Designing a nanobody against Rpo7

A surface that mixes aromatic and aliphatic side chains with serines and arginines poses a chemical problem: a binder must cover the nonpolar parts while giving partners to the polar groups it shields from water. The target here was such a surface on Rpo7, an RNA polymerase subunit from Sulfolobales. All structures and outcomes were computed, so each statement about binding is a prediction with no measured affinity behind it.

Target sequence: MFKLVRAKGIVRIPPEYFGQSVDEIAIKILRQEYQEKLIKDIGVVLGIVNAKASEEGFIIFGDGATYHEVEFDMLVYTPIIHEVIEGEVSQVDNYGVYVNMGPVDGLVHISQITDDNLKFDSNRGILIGEKSKKSIQKGDRVRAMIISASMSSGRLPRIALTMKQPYLGKIEWINQEIAKASK

Starting nanobody: QVQLVESGGGLVQAGGSLRLSCAASRRDSSLYIMAWFRQAPGKEREFVAKIDLFDGKTTYGDSVKGRFTISRDKGKNTVYLQMDSLKPEDTAVYYCAATLFPDTDTSPSDYKYWGQGTQVTVSS

Structure prediction before any mutation:
């Protein structure tokens, strides 16, 4: 889930940036601090927008930099358990597949892809069902559900997905089942 | 949702041995790694050992390397910790932990599922 979060903070602007727009420098510093990082209870920061720094800064004894109060907006992504996503397979391994969800990647364990027994073909970089002969590979479009998220501060979240429910899986497989049922 | 149950803790003399076990309650769980941690009174939780459930690779904390052995029961989500040459410093509550992610490190914050713990006491 994407949301816009309003925040306040203090930005230290070093002397090397003096003479430049305080708002422009503040947003650069905030991006370095927050962008692509997880904030506990908020989510993954995708971007910093609409930064307004105080016109007057304050100084701290022994530091040549100015300190400014800043209001800013963060665009964040928060993984929601049981949310259905669509994405593209970015990597295939013997233990499962990674799915590019847009803001982050998620992992589908090999047991969560299908009911069939999957084998990894390392030469082709694909997983193939022993009975169905259905395959999944990098670039495939898939629909999956979030079953778990690990949310440690200062790092990207780790998201576990499943494709082992009705109308989840490789989009090609889903369309085949829909066409079959509409007969 | 994984439930972990430890067993095998108790009182043992220095130089002795104990074997801990941990069973995961779900048969079809998507676990990649199971691990042991321990916590002595007044200390932070310390990594002891982990085992990769796909390739069997083991990793040990420096304080237990050469004395402790982690292993698993094939076909089950059950792991064991064989503790040999026990020292009074090994006295702690031992916790089983598990994760759904294959690249999980040795930090407690990387593990989502935890057992209730089992007490190990080593007397001199």
């Amino acid at each position: 889930m994407f949301k816009l979060v309003r925040a306040k903070g203090i930005v230290r602007i070093p002397p090397e940036y003096f003479g430049q727009s305080v708002d422009e420098i503040a947003i650069k510093i905030l991006r370095q601090e927050y962008q692509e990082k997880l904030i506990k209870d908020i989510g993954v920061v995708l971007g910093i927008v609409n930064a307004k720094a105080s016109e007057e800064g304050f100084i701290i004894f022994g530091d040549g930099a100015t300190y400014h109060e800043v209001e800013f907006d963060m665009l964040v992504y928060t993984p929601i358990i049981h949310e259905v996503i669509e994405g593209e397979v970015s990597q295939v391994d013997n233990y499962g597949v990674y799915v590019n969800m847009g803001p982050v990647d998620g992992l589908v364990h090999i047991s969560q892809i299908t009911d069939d027994n999957l084998k990894f073909d390392s030469n082709r970089g694909i997983l193939i069902g022993e009975k169905s002969k259905k395959s999944i590979q990098k670039g495939d479009r898939v629909r999956a559900m979030i079953i778990s998220a690990s949310m440690s501060s200062g790092r990207l979240p780790r998201i576990a997905l499943t494709m082992k429910q009705p109308y989840l899986g490789k989009i090609e497989w889903i369309n085949q089942e829909i066409a079959k049922a509409s007969k | 949702q994984v439930q972990l149950v430890e067993s095998g803790g108790g009182l043992v003399q220095a130089g002795g041995s104990l074997r801990l076990s941990c069973a995961a309650s779900r048969r079809d769980s998507s676990l990649y790694i199971m691990a042991w941690f321990r916590q002595a009174p007044g200390k932070e939780r310390e990594f002891v050992a982990k085992i990769d459930l796909f390739d069997g690779k083991t990793t040990y904390g420096d304080s237990v390397k050469g004395r402790f052995t982690i292993s698993r029961d094939k076909g089950k989500n059950t792991v064991y910790l064989q503790m040999d040459s026990l020292k009074p410093e090994d006295t702690a509550v031992y916790y089983c932990a598990a994760t759904l992610f294959p690249d999980t490190d040795t930090s407690p914050s990387d593990y989502k599922y935890w057992g209730q713990g089992t007490q190990v006491t080593v007397s001199s």

Residues are numbered sequentially along each chain, not by an antibody scheme. At the start, the binder's Ser30 and Tyr32 in CDR1 lay against target His109, and Tyr32, with Phe54 in CDR2, met target Tyr95. CDR3 covered the target strand from Arg158 to Ala160 and reached Ser148 and Arg155. Each step mutated the working design, the best so far, and was compared with it.

The first step, S30P/K112E, was predicted to stabilize the complex. In CDR1, Pro30 kept the contact with target His109 and added Gln112. In CDR3, Lys112 had hydrogen-bonded to target Ser148, whereas Glu112 formed a salt bridge with target Arg158. A stiffer loop and a complementary charge could each have helped. Both mutations entered the working design.

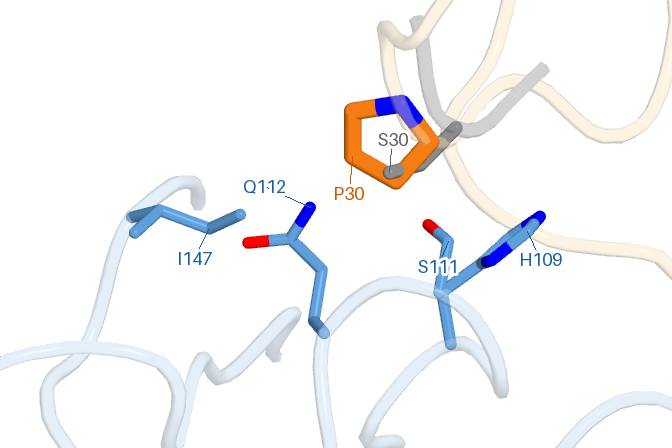
S30P, with the old side chain gray, the new one orange, and target His109, Ser111, Gln112 and Ile147 blue. These views use one predicted model apiece and draw its polar contacts as dashes; some don't hold up in repeat predictions, and the text doesn't count them.

L31R/F101W was strongly disfavored by the calculation. Binder Leu31 had only grazed target His109, but Phe101 had rested on target Arg158, Ile159 and Ala160. The mutant could not be placed reliably, so the cause remained uncertain: the larger ring may not have fitted, or the added positive charge may have suited the site poorly.

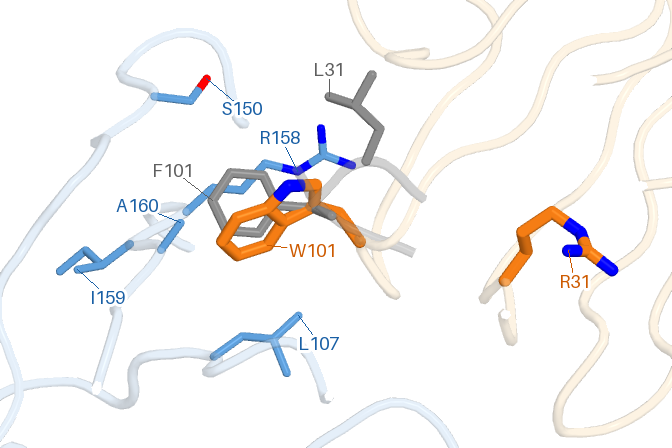
L31R/F101W with target Leu107, Ser150, Arg158, Ile159 and Ala160.

D110F/Y113W made the nanobody less likely to bind, by the model. Binder Phe110 kept a backbone hydrogen bond to target Arg158 but could not replace the aspartate's salt bridge with target Arg155, a plausible cost. Trp113 lost the tyrosine's faint contact with target Ser148, and binder Tyr32 lost its hold on the target's Tyr95 backbone and Leu107.

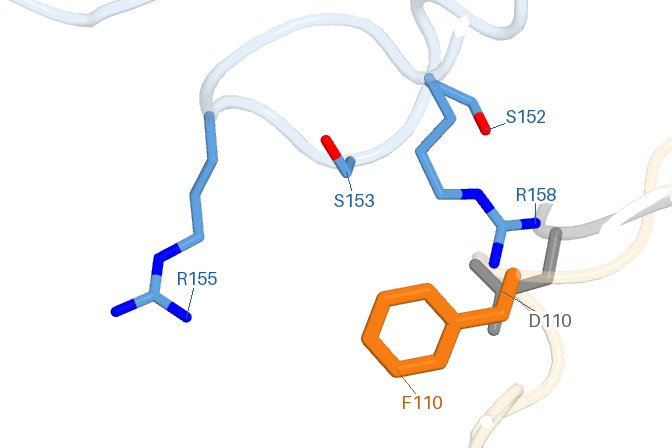
D110F with target Ser152, Ser153, Arg155 and Arg158.

For L100N, the predicted effect was large and positive. The CDR3 leucine had only brushed target Leu107, Ser148 and Ala160, while asparagine hydrogen-bonded to Ser148 and sat against Ala160. Its amide probably supplied a partner for the serine, which Lys112 had once engaged. Asn100 was carried forward.

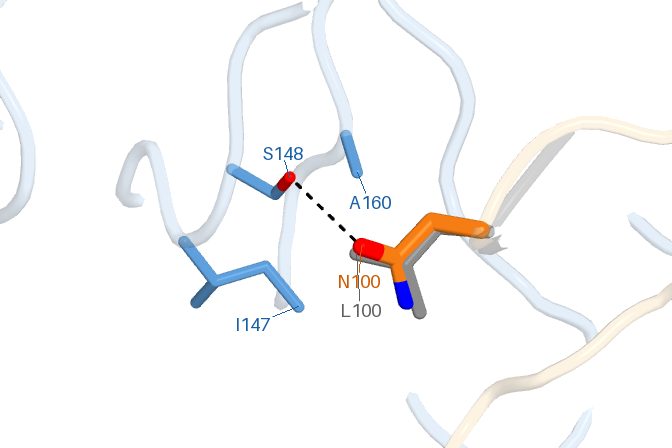
L100N with target Ile147, Ser148 and Ala160.

T104S was computed to be unfavorable. Both residues hydrogen-bonded to target Arg158, so that bond did not explain the result. Threonine's branched side chain may help shape CDR3. Elsewhere, binder Phe54 moved from target His109 and Ile110 toward Asn94.

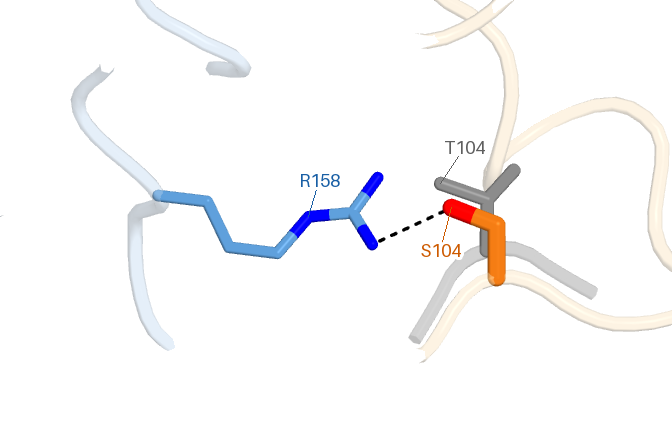
T104S with target Arg158.

F54N left predicted binding about the same, and the working design kept its phenylalanine. The CDR2 ring had covered target Tyr95, His109 and Ile110, whereas asparagine merely skimmed Asn94 and Tyr95. Those ring contacts apparently contributed little on balance.

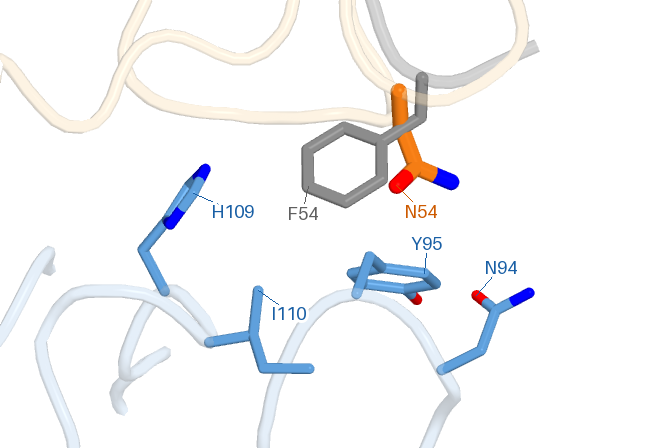
F54N with target Asn94, Tyr95, His109 and Ile110.

The calculation disfavored Y32F/T104P/Y113F. Binder Phe32 still lay on target Tyr95, Leu107 and His109 but, lacking a hydroxyl, lost the hydrogen bond to the Tyr95 backbone. Pro104 gave up the bond to target Arg158, and Phe113 no longer reached target Ser148. Either missing hydrogen bond could have been responsible.

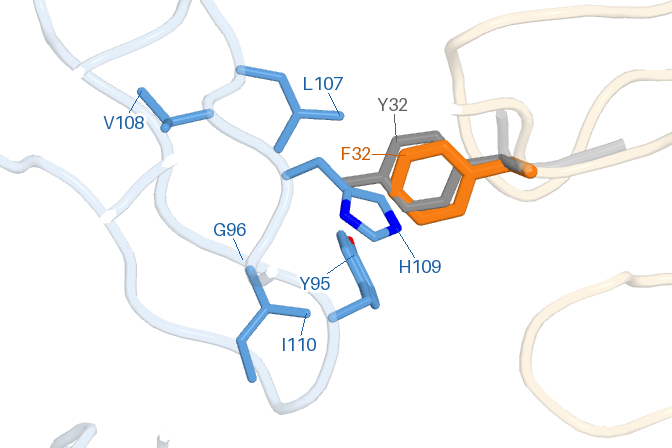
Y32F with target Tyr95, Gly96, Leu107, Val108, His109 and Ile110.

Y32I/N100F/F101I was predicted to destabilize the complex greatly, and gave no trustworthy binding geometry. It removed the binder's rings facing target Tyr95 and Ile159, along with the amide that bonded to target Ser148. With so much changed, no single mutation could be blamed.

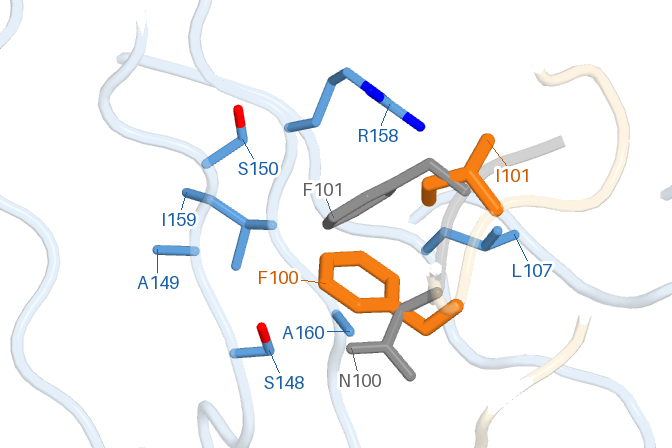
N100F/F101I with target Leu107, Ser148, Ala149, Ser150, Arg158, Ile159 and Ala160.

With T104W, binding became far less likely, by the model. The binder's threonine had hydrogen-bonded to target Arg158, but tryptophan found no stable contact. Together with the serine result, this suggested that the position needs both the hydroxyl and the shape of threonine.

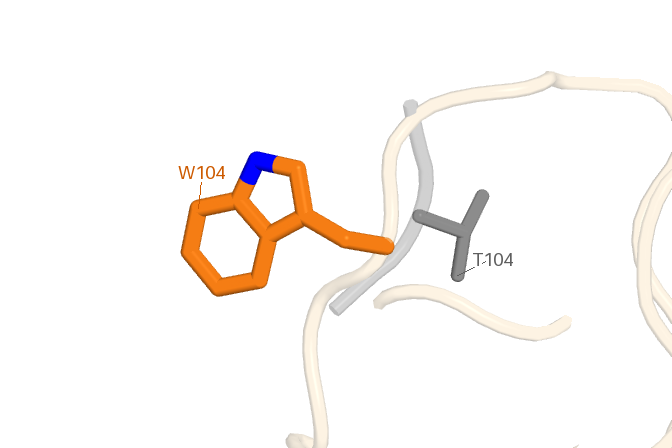
T104W, with the old binder laid onto the new pose and no target residue close enough to be drawn.

P30H had a strongly negative predicted effect. Binder His30 retained target His109 and Gln112 and added Ile147, while binder Ser29 gained a backbone hydrogen bond to target Ser111. These additions did not account for the result. Proline's restraint on the CDR1 backbone may have been worth more.

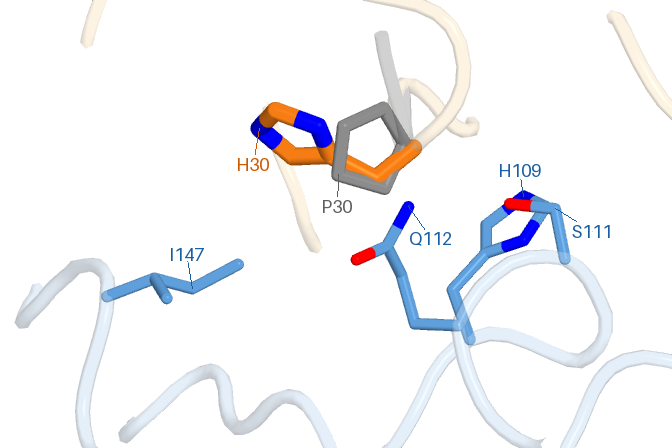
P30H with target His109, Ser111, Gln112 and Ile147.

P30Q/F101L was computed to be highly unfavorable, and the model settled on no convincing arrangement. The binder lost its rigid proline beside target His109 and its flat ring over the Arg158 strand. Leucine preserves hydrophobicity but not that shape, although either mutation might have done the damage.

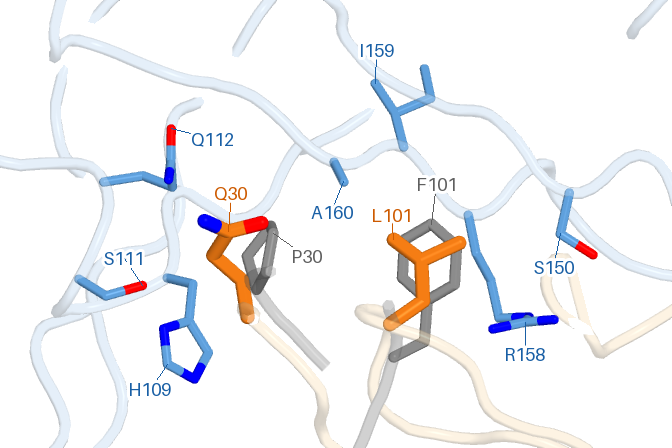
P30Q/F101L with target His109, Ser111, Gln112, Ser150, Arg158, Ile159 and Ala160.

D52L/T99S/S109E was favored by the calculation, and all three mutations joined the working design. The contacts offered little explanation. Binder position 52 in CDR2 had no lasting target contact before or after, and position 99 in CDR3 still only grazed target Arg158. Glu109 lost the serine's backbone hydrogen bond to target Ser152, though its charge might suit this arginine-bearing region. Binder Phe54 shifted toward target Asn94, as it had in unfavorable steps too.

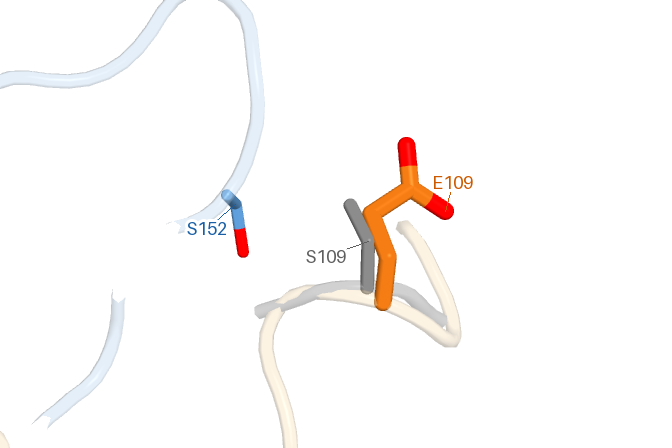
S109E with target Ser152.

For P30A/L31M/Y113K, the predicted effect was negative. Binder Ala30 kept proline's contacts, but Met31 lost the backbone hydrogen bond that Leu31 by then made to target His109, and Lys113 lost touch with target Ser148. New hydrogen bonds from binder Ser29 to target Ser111 and Gln112 evidently did not compensate.

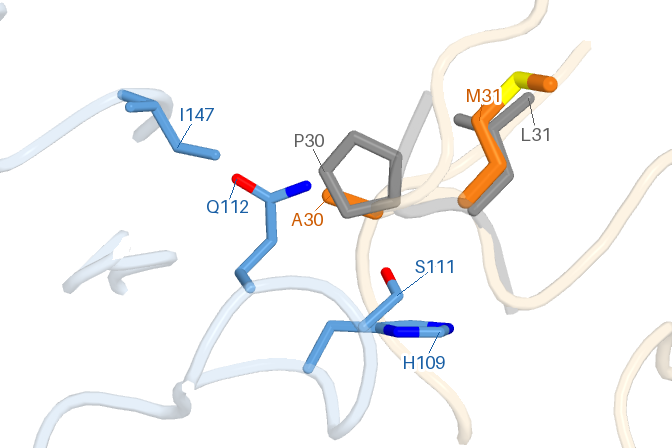
P30A/L31M with target His109, Ser111, Gln112 and Ile147.

Y32W was predicted to destabilize the complex severely. The binder's tryptophan still covered target Tyr95, Leu107 and His109 but lost the hydrogen bond to the Tyr95 backbone. Its bulk may also have disturbed CDR3, since binder Asn100 came away from target Ala160 and binder Pro102 from target Tyr95.

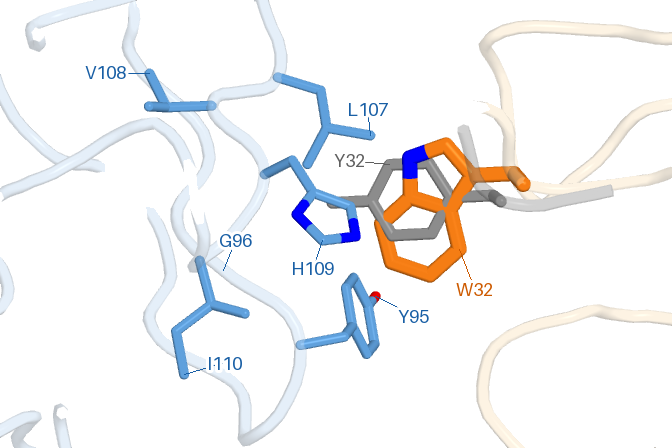
Y32W with target Tyr95, Gly96, Leu107, Val108, His109 and Ile110.

The calculation strongly disfavored F54G/N100I. Binder Gly54 gave up the contacts with target Asn94 and Tyr95, and Ile100, like the original leucine, made only glancing contacts and no hydrogen bond to target Ser148. The earlier single mutations made position 100 the likelier cause, though glycine could also have loosened CDR2.

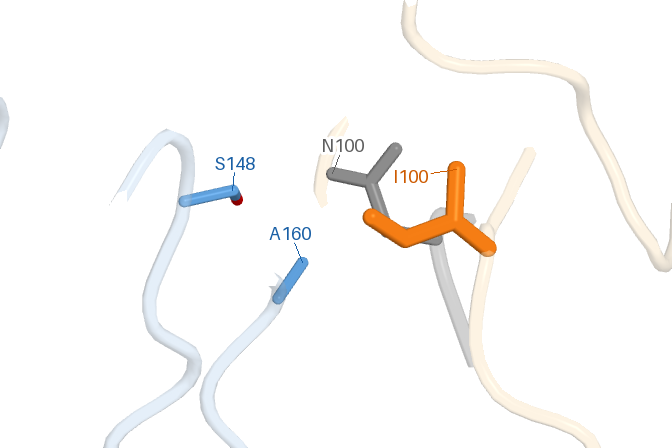
N100I with target Ser148 and Ala160.

F101Q left the nanobody less likely to bind, by the model. The binder's phenylalanine had spanned target Ser150, Arg158, Ile159 and Ala160, but glutamine touched only Arg158. Binder Ser99 gained a hydrogen bond and Asp110 a salt bridge to that arginine, yet these apparently could not replace the ring's broad nonpolar contact.

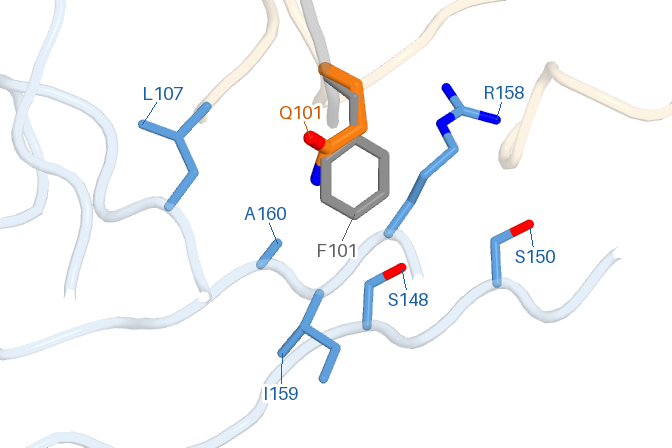
F101Q with target Leu107, Ser148, Ser150, Arg158, Ile159 and Ala160.

S99G was computed to be very unfavorable. Binder Ser99 had scarcely reached target Arg158, but with glycine there, binder Thr104 also lost its hydrogen bond to that arginine. A more flexible backbone may have let CDR3 slip out of position.

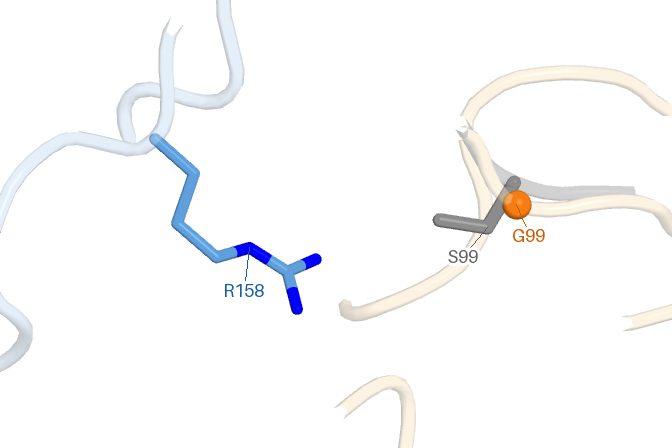
S99G with target Arg158.

The best design overall carried S30P/D52L/T99S/L100N/S109E/K112E. By the model, it was far more likely to bind than the starting nanobody, and its interface was predicted with confidence.

Final nanobody: QVQLVESGGGLVQAGGSLRLSCAASRRDSPLYIMAWFRQAPGKEREFVAKILLFDGKTTYGDSVKGRFTISRDKGKNTVYLQMDSLKPEDTAVYYCAASNFPDTDTSPEDYEYWGQGTQVTVSS

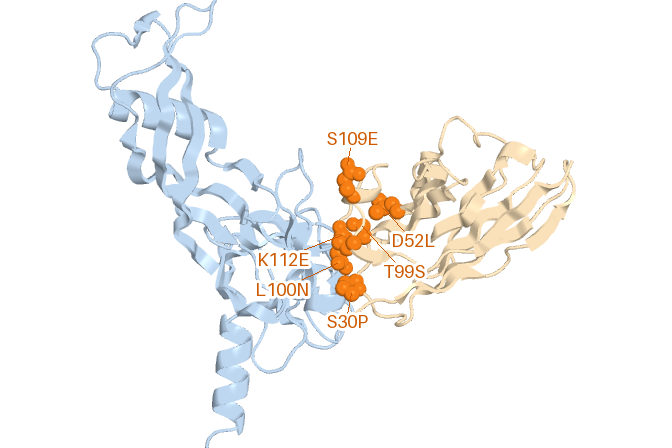
The whole final complex, with the target pale blue, the binder pale orange, and side chains that differ from the start as orange spheres.

For this target, the predictions favor a binder that pairs fitted rings with well-placed polar groups. In CDR1, they favor Pro30 beside target His109 and Gln112, and Tyr32 with its ring on target Leu107 and His109 and its hydroxyl bonded to the Tyr95 backbone. In CDR3, they favor the amide of Asn100 for target Ser148, the ring of Phe101 over target Arg158 to Ala160, and the branched hydroxyl side chain of Thr104 for target Arg158. Acidic residues appear to suit the target's arginines: binder Asp110 paired with Arg155, and Asp103 and Glu112 with Arg158, although none was tested alone. Binder position 54 tolerated a smaller polar residue. The calculations argue against tryptophan at binder positions 32 and 104, a hydrophobic residue at 100, loss of the ring at 101, and changes likely to loosen the loops at 30 and 99, even when new contacts appear.